The target, a cupin domain-containing protein from Actinomycetes (possibly just one domain of it): LTSAVAQATPGGPGVTGKVLVQRTIGDRDYVLREVTIPPGQGTGWHYHDGTLYAYVKQGTLSHFDATCASDGVYDQGSSLQEPSGADHVHLGQNRGTTDVVLEVLYVLPHGAPFAEDAPNPGCTFQ

The starting design, a 66-residue minibinder: MRKVRVIVLVDKNGDDDDDDYEFFYKSEDEKDGKSKEELLKKGEEKAKKLREQGYNPIILVFEFEE

Folding the sequences together gives this model.
Amino acid sequence: LTSAVAQATPGGPGVTGKVLVQRTIGDRDYVLREVTIPPGQGTGWHYHDGTLYAYVKQGTLSHFDATCASDGVYDQGSSLQEPSGADHVHLGQNRGTTDVVLEVLYVLPHGAPFAEDAPNPGCTFQ
Amino acid sequence: MRKVRVIVLVDKNGDDDDDDYEFFYKSEDEKDGKSKEELLKKGEEKAKKLREQGYNPIILVFEFEE
């Protein structure tokens, strides 16, 4: 396991990411990454330079948009899509009591980072 | 242990708010005997349906050790 660390996802203590496998096809990187969010922690506010498709392997992911509203609660076995762009700042949180484990497919422009940090858009949580 | 993932996806409208996608995993609760071939068959069936609807899906097959 590399300690290339959850370098594109500035989350709370213990939030980690591990690249499982990746492939470049044309000008896109397709990266399958396992993200683990311990109870009470979250991803931090961020956006992506490409599209993400996530599968919830364990736990329940609470998801929020930049208006500070929940835009989904995703139980084990469900999936979600995160659109690209700086106009799609969002946050994932684990409000449960077990780890949230996600398998995330990143479809990124070649060489792009997993995430771009964003400031809190004015919400009372993060 | 060797893992297999088959993921089918397509950008339906050039807008990534509404893509069609599906993950095909070997579940812990599934009976032994599912194989890479079975997962790929499910992905190819979904891709075929998408092509019949006029889309051009991509099928990603990942194999890795975990």
């Amino acid at each position: 396991l590399t300690s290339a660390v959850a370098q594109a996802t500035p989350g709370g203590p213990g939030v980690t990411g591990k690249v499982l496998v990746q492939r470049t096809i044309g000008d896109r990187d397709y990266v399958l990454r396992e993200v683990t969010i311990p109870p009470g922690q979250g991803t931090g506010w961020h956006y992506h330079d490409g599209t993400l498709y996530a599968y919830v392997k364990q736990g329940t992911l609470s998801h929020f948009d930049a208006t500070c509203a929940s835009d989904g609660v995703y139980d084990q076995g469900s999936s979600l899509q995160e659109p690209s762009g700086a106009d799609h700042v969002h946050l994932g949180q684990n409000r449960g009591t077990t780890d949230v484990v996600l398998e995330v497919l990143y479809v990124l422009p070649h060489g792009a980072p997993f995430a771009e940090d964003a400031p809190n858009p004015g919400c009372t949580f993060q | 242990m060797r893992k297999v993932r088959v993921i089918v996806l397509v950008d339906k409208n050039g807008d990534d708010d509404d893509d069609d996608y599906e993950f095909f995993y070997k579940s812990e609760d599934e009976k032994d005997g599912k194989s890479k071939e079975e997962l790929l068959k499910k992905g190819e069936e979904k891709a075929k349906k998408l092509r019949e609807q006029g889309y051009n899906p991509i099928i990603l097959v990942f194999e890795f050790e975990e």

The site lay mostly on the target's strands. Leu20, Val21, Tyr30, Leu32, Tyr53, Tyr55 and Leu105 offered hydrophobic and aromatic surface, with charged Arg28, Glu34, Lys57 and Glu103 nearby and a stretch from Ser79 to Ser84 alongside. The binder met it with three strands and adjoining loops. Every structure here, and every gain, loss or tie, is a computational estimate rather than a measurement. All replacements were in the binder, and each trial was compared with the parent sequence, meaning the best design up to that point.

The first trial paired p.Asp16Gly with p.Tyr21Phe and scored about level with the parent sequence. In the binder's loop, Asp16 had hydrogen-bonded to target Thr51 and Ser84, whereas glycine made a backbone hydrogen bond to Arg28. On the second strand, Phe21 still lay against target Tyr53, Ser79 and Leu80, but lacked the hydroxyl that had bonded to the backbone of Leu80 and Gln81. Those polar contacts seemed dispensable or compensated.

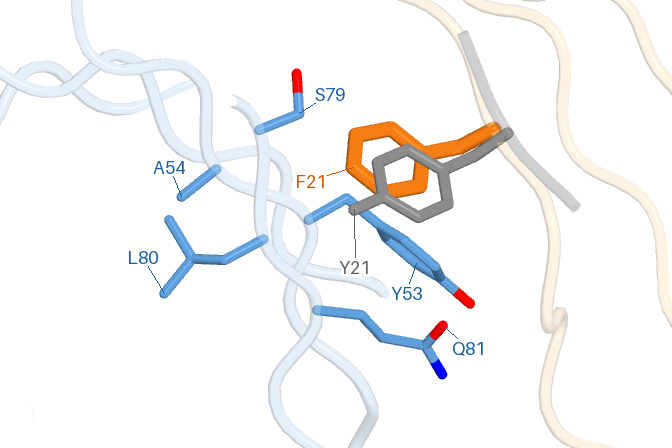
Binder p.Tyr21Phe near target Tyr53, Ser79, Leu80 and Gln81, with the old side chain gray, the new one orange and target residues blue. Only one of the repeated predictions is pictured each time, with dashes for its possible hydrogen bonds; the description keeps to bonds found in a majority of the models.

With p.Leu9Ile, p.Asp18Ala and p.Phe64Gln, computed binding fell sharply, and no reliable complex emerged. Binder Leu9 had rested on target Tyr53 and Leu105, and Phe64 on Leu20, Val21 and Leu32, while Asp18 only grazed Gln81. Polar glutamine was probably a poor match for a hydrophobic patch, though isoleucine's different branching could also have mattered.

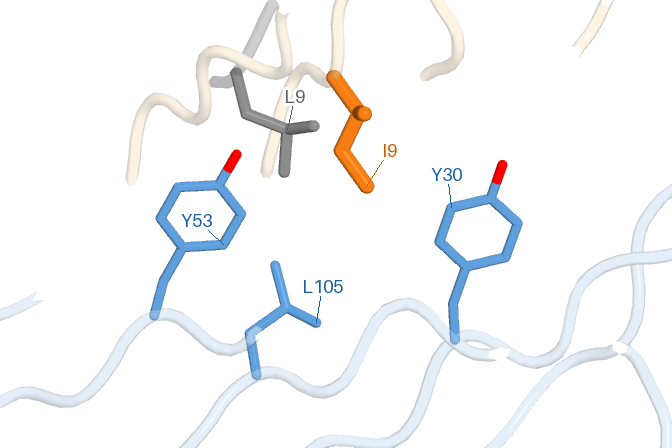
Binder p.Leu9Ile beside target Tyr30, Tyr53 and Leu105.

A variant carrying p.Leu9His, p.Asp19Glu and p.Ile58Leu scored far below the parent sequence and could not be placed with confidence. Histidine brought a polar ring to the binder's hydrophobic position 9, and glutamate lengthened a side chain that had hydrogen-bonded to target Tyr53. Either seemed a likelier cause than the change at binder Ile58, which had hardly reached target Tyr30.

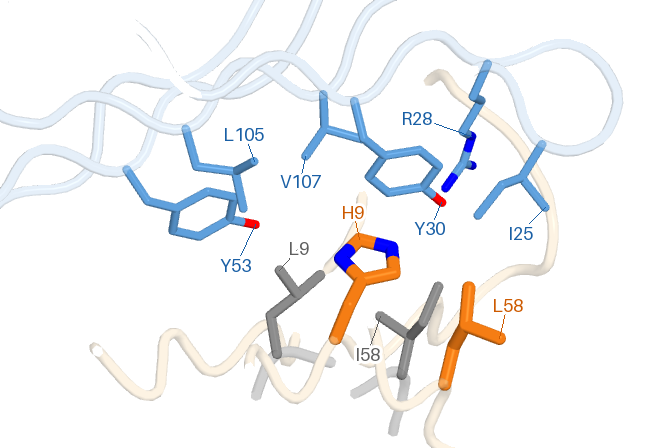
Binder p.Leu9His and p.Ile58Leu among target Ile25, Tyr30, Tyr53 and Leu105.

Next came p.Arg5Tyr, p.Ile7Leu and p.Phe64Leu, expected to give a much weaker binder, with no dependable binding position. Tyrosine could not reproduce the salt bridge from binder Arg5 to target Glu103. The other replacements stayed hydrophobic but reshaped side chains that had met target Leu105 and the patch around Val21, so both charge and fit may have suffered.

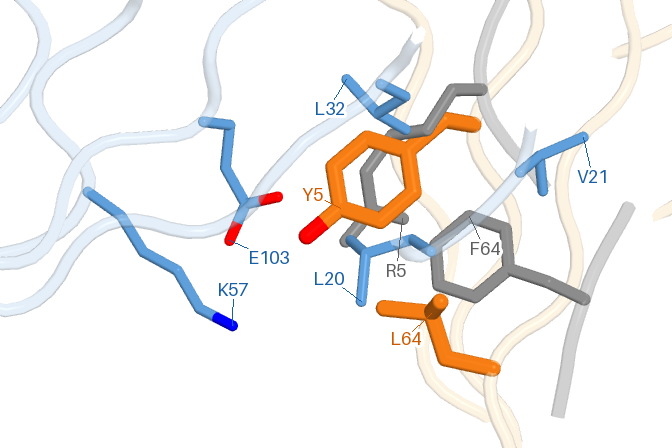
Binder p.Phe64Leu and p.Arg5Tyr with target Leu20, Val21, Leu32, Lys57 and Glu103.

Combining p.Leu9Met and p.Phe64Ala sent computed binding far down and left the complex uncertain. Alanine removed the ring that had covered target Leu20, Val21 and Leu32, and methionine put a more flexible chain where leucine had met Tyr53 and Leu105. Greasy character alone was apparently not enough.

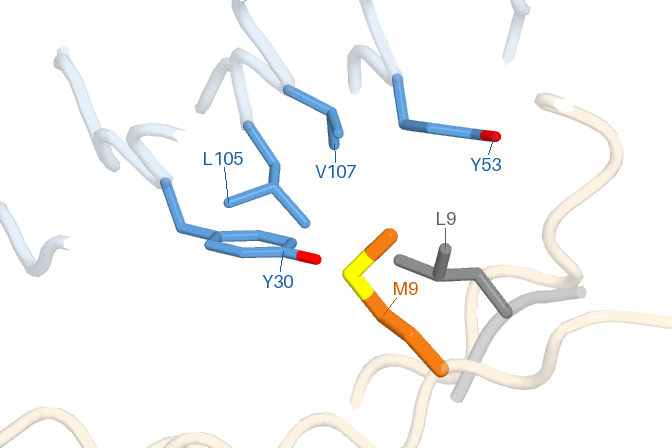
Binder p.Leu9Met near target Tyr30, Tyr53, Leu105 and Val107.

The pair p.Asp17Ser and p.Leu60Tyr also scored far below the parent sequence, without a trustworthy pose. Binder Asp17 had touched target Pro83 from the loop, while Leu60, on the third strand, had sat against Tyr30 and Leu105. A tyrosine ring may have been too bulky there.

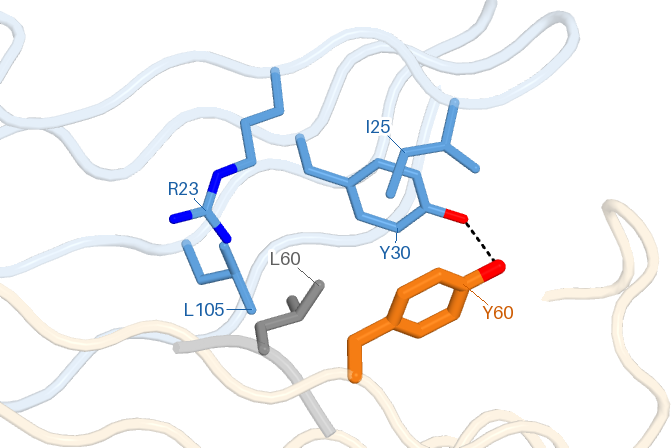
Binder p.Leu60Tyr beside target Arg23, Ile25, Tyr30 and Leu105.

For p.Asp16Gly, p.Asp17Glu and p.Tyr21Phe, computed binding stayed about the same. Binder Gly16 and Phe21 behaved much as in the first trial, and Glu17 traded the aspartate's contact with target Pro83 for a hydrogen bond to Ser84. The longer acid brought no evident benefit, and the starting design remained the parent sequence.

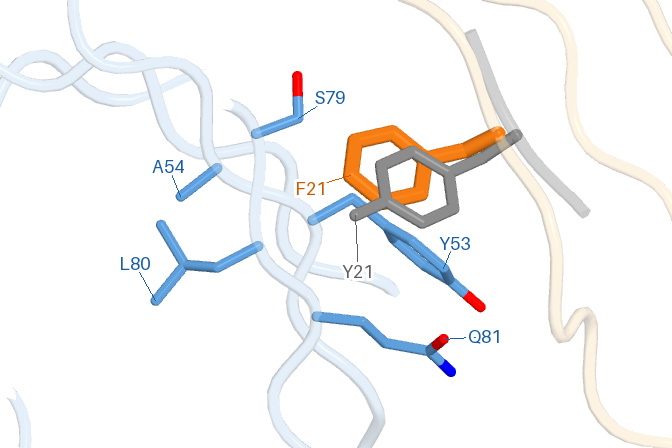
Binder p.Tyr21Phe facing target Tyr53, Ala54, Ser79, Leu80 and Gln81.

The trial of p.Asp18Phe, p.Ile58Met and p.Glu66Gln scored above the parent sequence. Where binder Asp18 had made only glancing contact, phenylalanine nestled against target Arg28, Gly50, Val107, Leu108 and Pro109, and its backbone bonded to Thr51. Met58 reached target Ile25 and Tyr30. Binder Glu66 had sat close to the like charges of target Glu34 and Glu103, whereas neutral glutamine hydrogen-bonded to Glu34 and Lys57.

Added packing and reduced repulsion plausibly outweighed binder Asp16 losing its hold on target Thr51 and Pro83. No replacement was tested alone, and all three were carried forward.

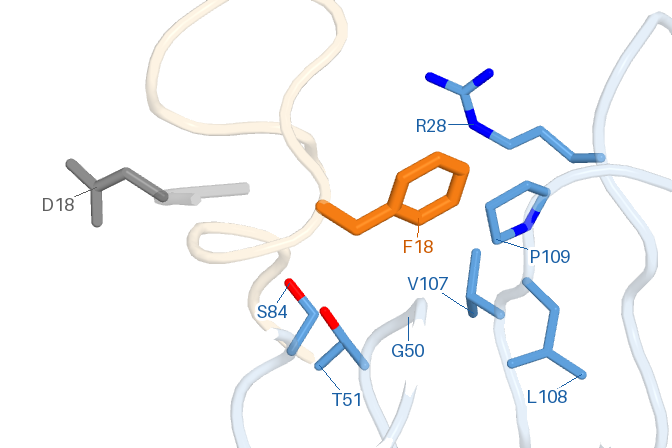
Binder p.Asp18Phe, old and new superposed, near target Arg28, Thr51, Val107, Leu108 and Pro109.

Adding p.Asp16Tyr, p.Asp19Asn and p.Glu22Thr left computed binding essentially unchanged. Binder Asp16 had by now only brushed target Arg28, and tyrosine lay against Arg28, Tyr30 and Val107. Asn19 stayed peripheral. Binder Thr22 picked up target Tyr53, but Phe23 lost it, so gains and losses may have cancelled. None of these was kept.

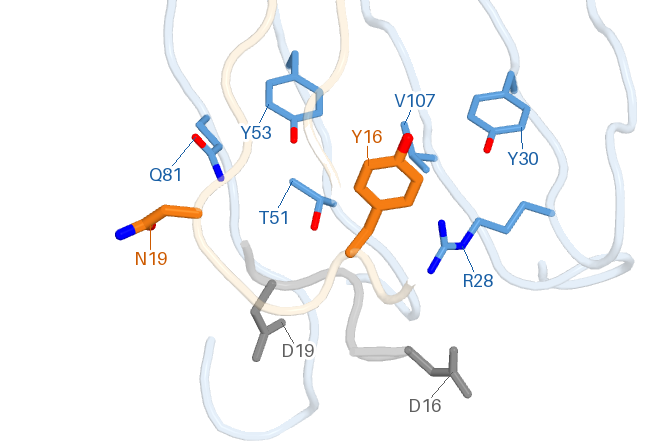
Binder p.Asp16Tyr and p.Asp19Asn, old and new superposed, with target Arg28, Tyr30, Tyr53, Gln81 and Val107.

Tried on the current parent sequence, p.Asp16Gly and p.Tyr21Phe were expected to make a stronger binder. In this parent, binder Tyr21 had been hydrogen-bonding to target Arg28 and touching Val107, whereas phenylalanine settled on Tyr53, Ser79 and Leu80. Target Arg28 now bonded to the backbone of binder Gly16 and formed a salt bridge with Asp17.

Both replacements were kept. The same pair had been neutral in the first trial, so its value depended on the surrounding sequence, perhaps because position 21 had shifted after the intervening changes.

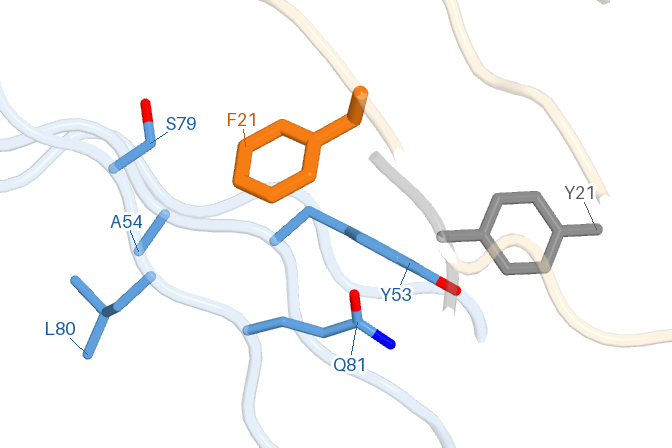
Binder p.Tyr21Phe, old and new superposed, against target Tyr53, Ser79, Leu80 and Gln81.

Computed binding went down with p.Arg5Glu, p.Gly16Asp and p.Asp20Thr. Reversing the charge at binder position 5 turned a salt bridge with target Glu103 into a meeting of like charges, the most plausible cause. Binder Leu9 also slid from target Tyr53 and Leu105 to Tyr30. Position 16 kept its backbone bond to target Arg28, and position 20 remained marginal.

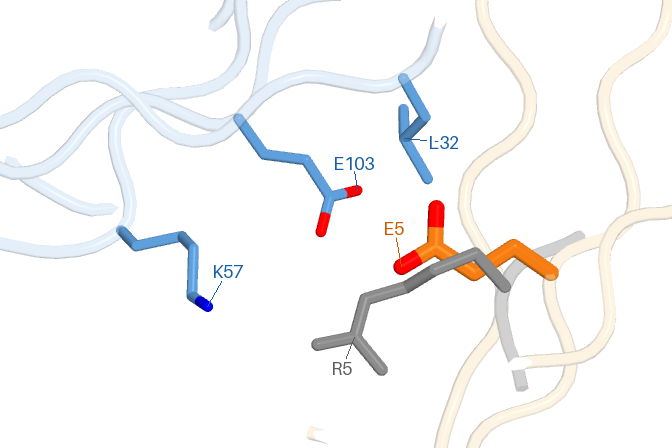
Binder p.Arg5Glu near target Leu32, Lys57 and Glu103.

A design with p.Asp15Asn, p.Asp17Glu and p.Phe24Ile scored above the parent sequence and took its place. The contacts did not explain why. Binder positions 15 and 24 had no lasting contact with the target before or after, and Glu17 gave up the aspartate's salt bridge to target Arg28. Binder Phe23 merely exchanged target Leu32 for Ala54. An indirect effect on the binder's loops was possible.

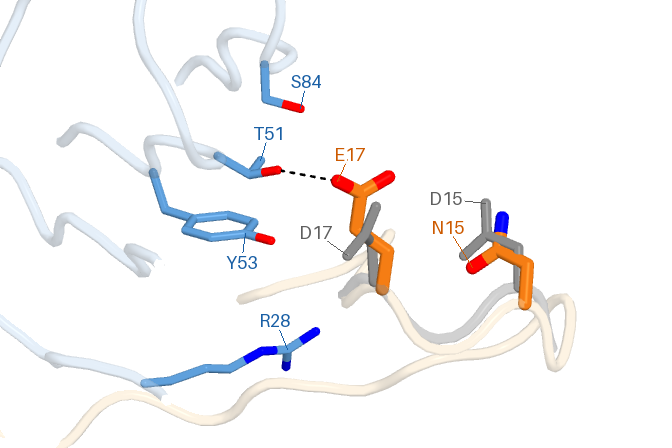
Binder p.Asp17Glu and p.Asp15Asn with target Arg28, Thr51, Tyr53 and Ser84.

Together, p.Arg5His, p.Gly16Glu and p.Phe21Thr were expected to give a far weaker binder, and no convincing complex was found. Histidine, shorter and mostly neutral, was a poor substitute for arginine opposite target Glu103. Threonine was probably too small to cover target Tyr53 and Ser79 through Gln81, while glutamate may have restricted the loop at position 16.

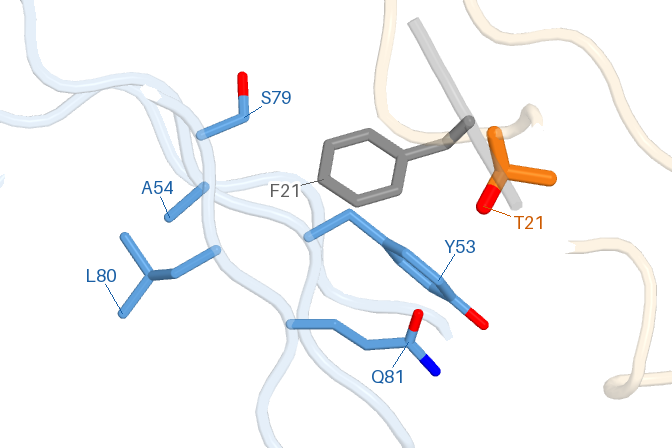
Binder p.Phe21Thr, superposed on the parent's pose, beside target Tyr53, Ser79, Leu80 and Gln81.

The variant with p.Phe23Met and p.Val61Met scored below the parent sequence. Binder Phe23 had spanned target Tyr53, Ala54, Tyr55 and Glu103, but methionine held no stable contact, and binder Leu9 and Phe18 came off Tyr53 too. Position 61 kept its backbone hydrogen bond to target Arg23, which made the missing ring the likelier explanation.

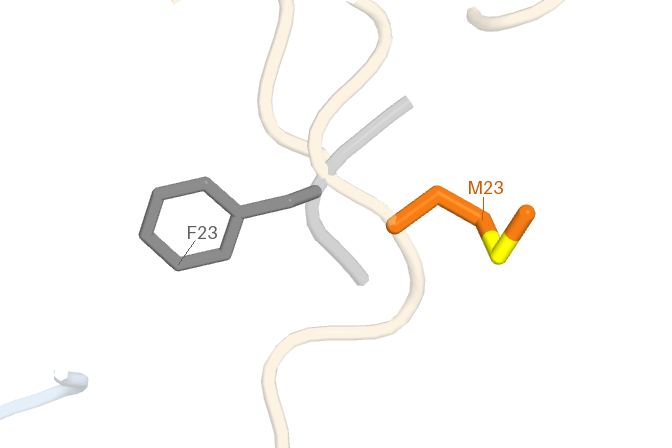
Binder p.Phe23Met, old and new superposed, with no target residue close enough to draw.

Introducing p.Arg5Leu, p.Phe21Leu and p.Leu60Ala cut computed binding steeply and left no credible pose. Together they removed the charge facing target Glu103, the ring on Tyr53 and Leu80, and most of the side chain against Tyr30 and Leu105. Any of these losses could have contributed.

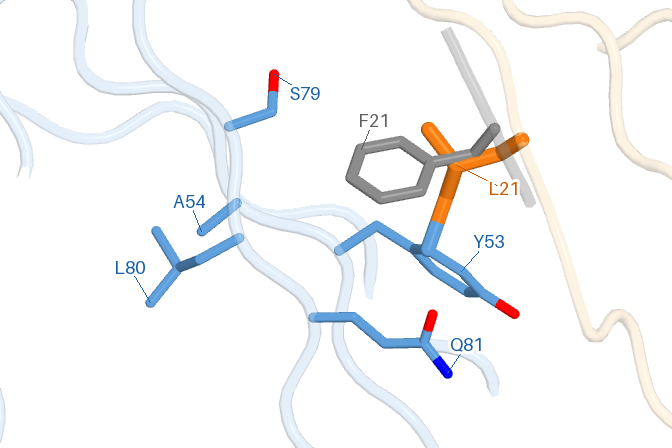
Binder p.Phe21Leu near target Tyr53, Ala54, Ser79, Leu80 and Gln81.

With p.Leu9Phe, p.Phe21Trp and p.Glu63Ser, the design scored far below the parent sequence. The larger rings retained much the same partners, and binder Trp21 even hydrogen-bonded to target Gln81, while position 63 still only skimmed Val21. However, binder Phe18 lost target Tyr30 and Tyr53, and Phe23 lost Ala54. Extra bulk may have pushed neighbouring side chains off the surface.

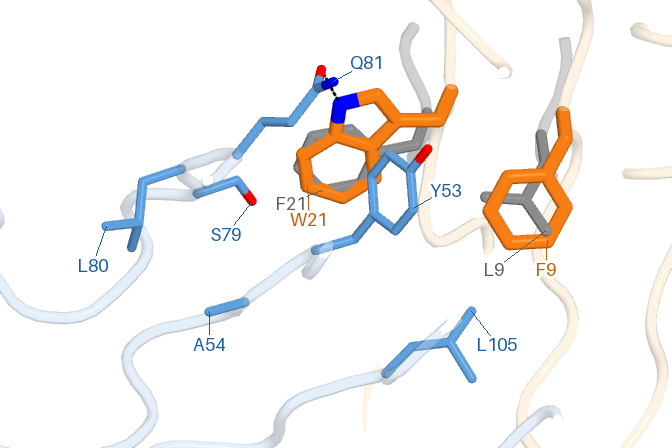
Binder p.Phe21Trp and p.Leu9Phe with target Tyr53, Ser79, Leu80, Gln81 and Leu105.

The combination of p.Glu17Asp, p.Asp20Arg and p.Tyr25Ile was expected to be a weaker binder. Binder Tyr25 had leaned on target Lys57, which isoleucine did not, and positions 17 and 20 lost their faint contacts. Binder Phe18 also moved from target Tyr30 and Tyr53 to Val107, suggesting that changes at the rim had unsettled the central packing.

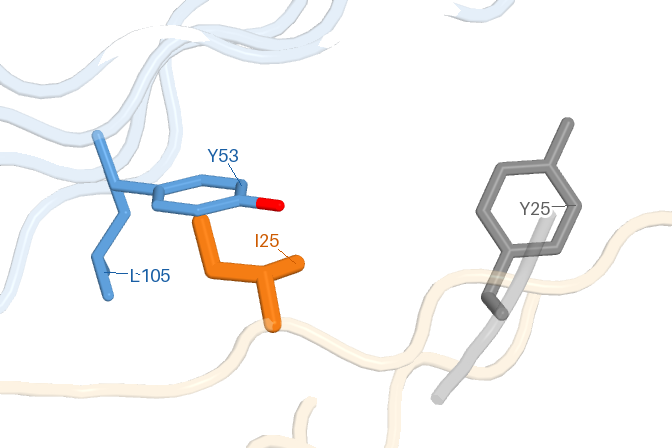
Binder p.Tyr25Ile, old and new superposed, with target Tyr53 and Leu105.

The best design overall came from the twelfth trial and carried p.Asp15Asn, p.Asp16Gly, p.Asp17Glu, p.Asp18Phe, p.Tyr21Phe, p.Phe24Ile, p.Ile58Met and p.Glu66Gln. It scored far above the starting design, with a confidently predicted interface.

Its sequence: MRKVRVIVLVDKNGNGEFDDFEFIYKSEDEKDGKSKEELLKKGEEKAKKLREQGYNPMILVFEFEQ

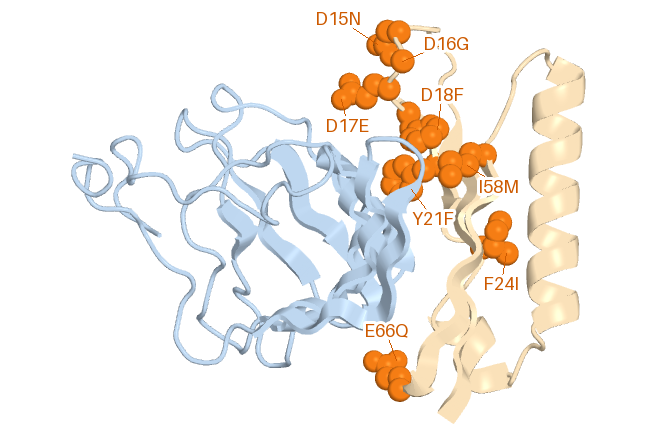
The whole final complex, with the target pale blue, the binder pale orange and side chains that differ from the start as orange spheres.

For this target, the predictions favored a closely fitted hydrophobic face, although replacements always came in groups and the role of each position remains an inference. Binder Phe18, Phe21 and Phe23 gathered around target Tyr53, with Phe18 also reaching Tyr30 and Phe23 reaching Tyr55. Medium aliphatic side chains at binder Ile7, Leu9 and Leu60 covered target Leu105, and Met58 met Tyr30. Binder Phe62 and Phe64 supplied rings for the patch around target Val21 and Leu32.

At the edges, the predictions favored binder Arg5 opposite target Glu103, neutral Gln66 beside Glu34, and Tyr25 against Lys57. Backbone hydrogen bonds joined binder Gly16 to target Arg28 and binder Val61 to target Arg23.

They disfavored designs that put acids near the target's glutamates, removed the ring at binder position 21, 23 or 64, enlarged position 21 to tryptophan, or swapped Leu9 or Leu60 for other shapes. The loop at binder positions 15 to 18 was the most accommodating place to explore.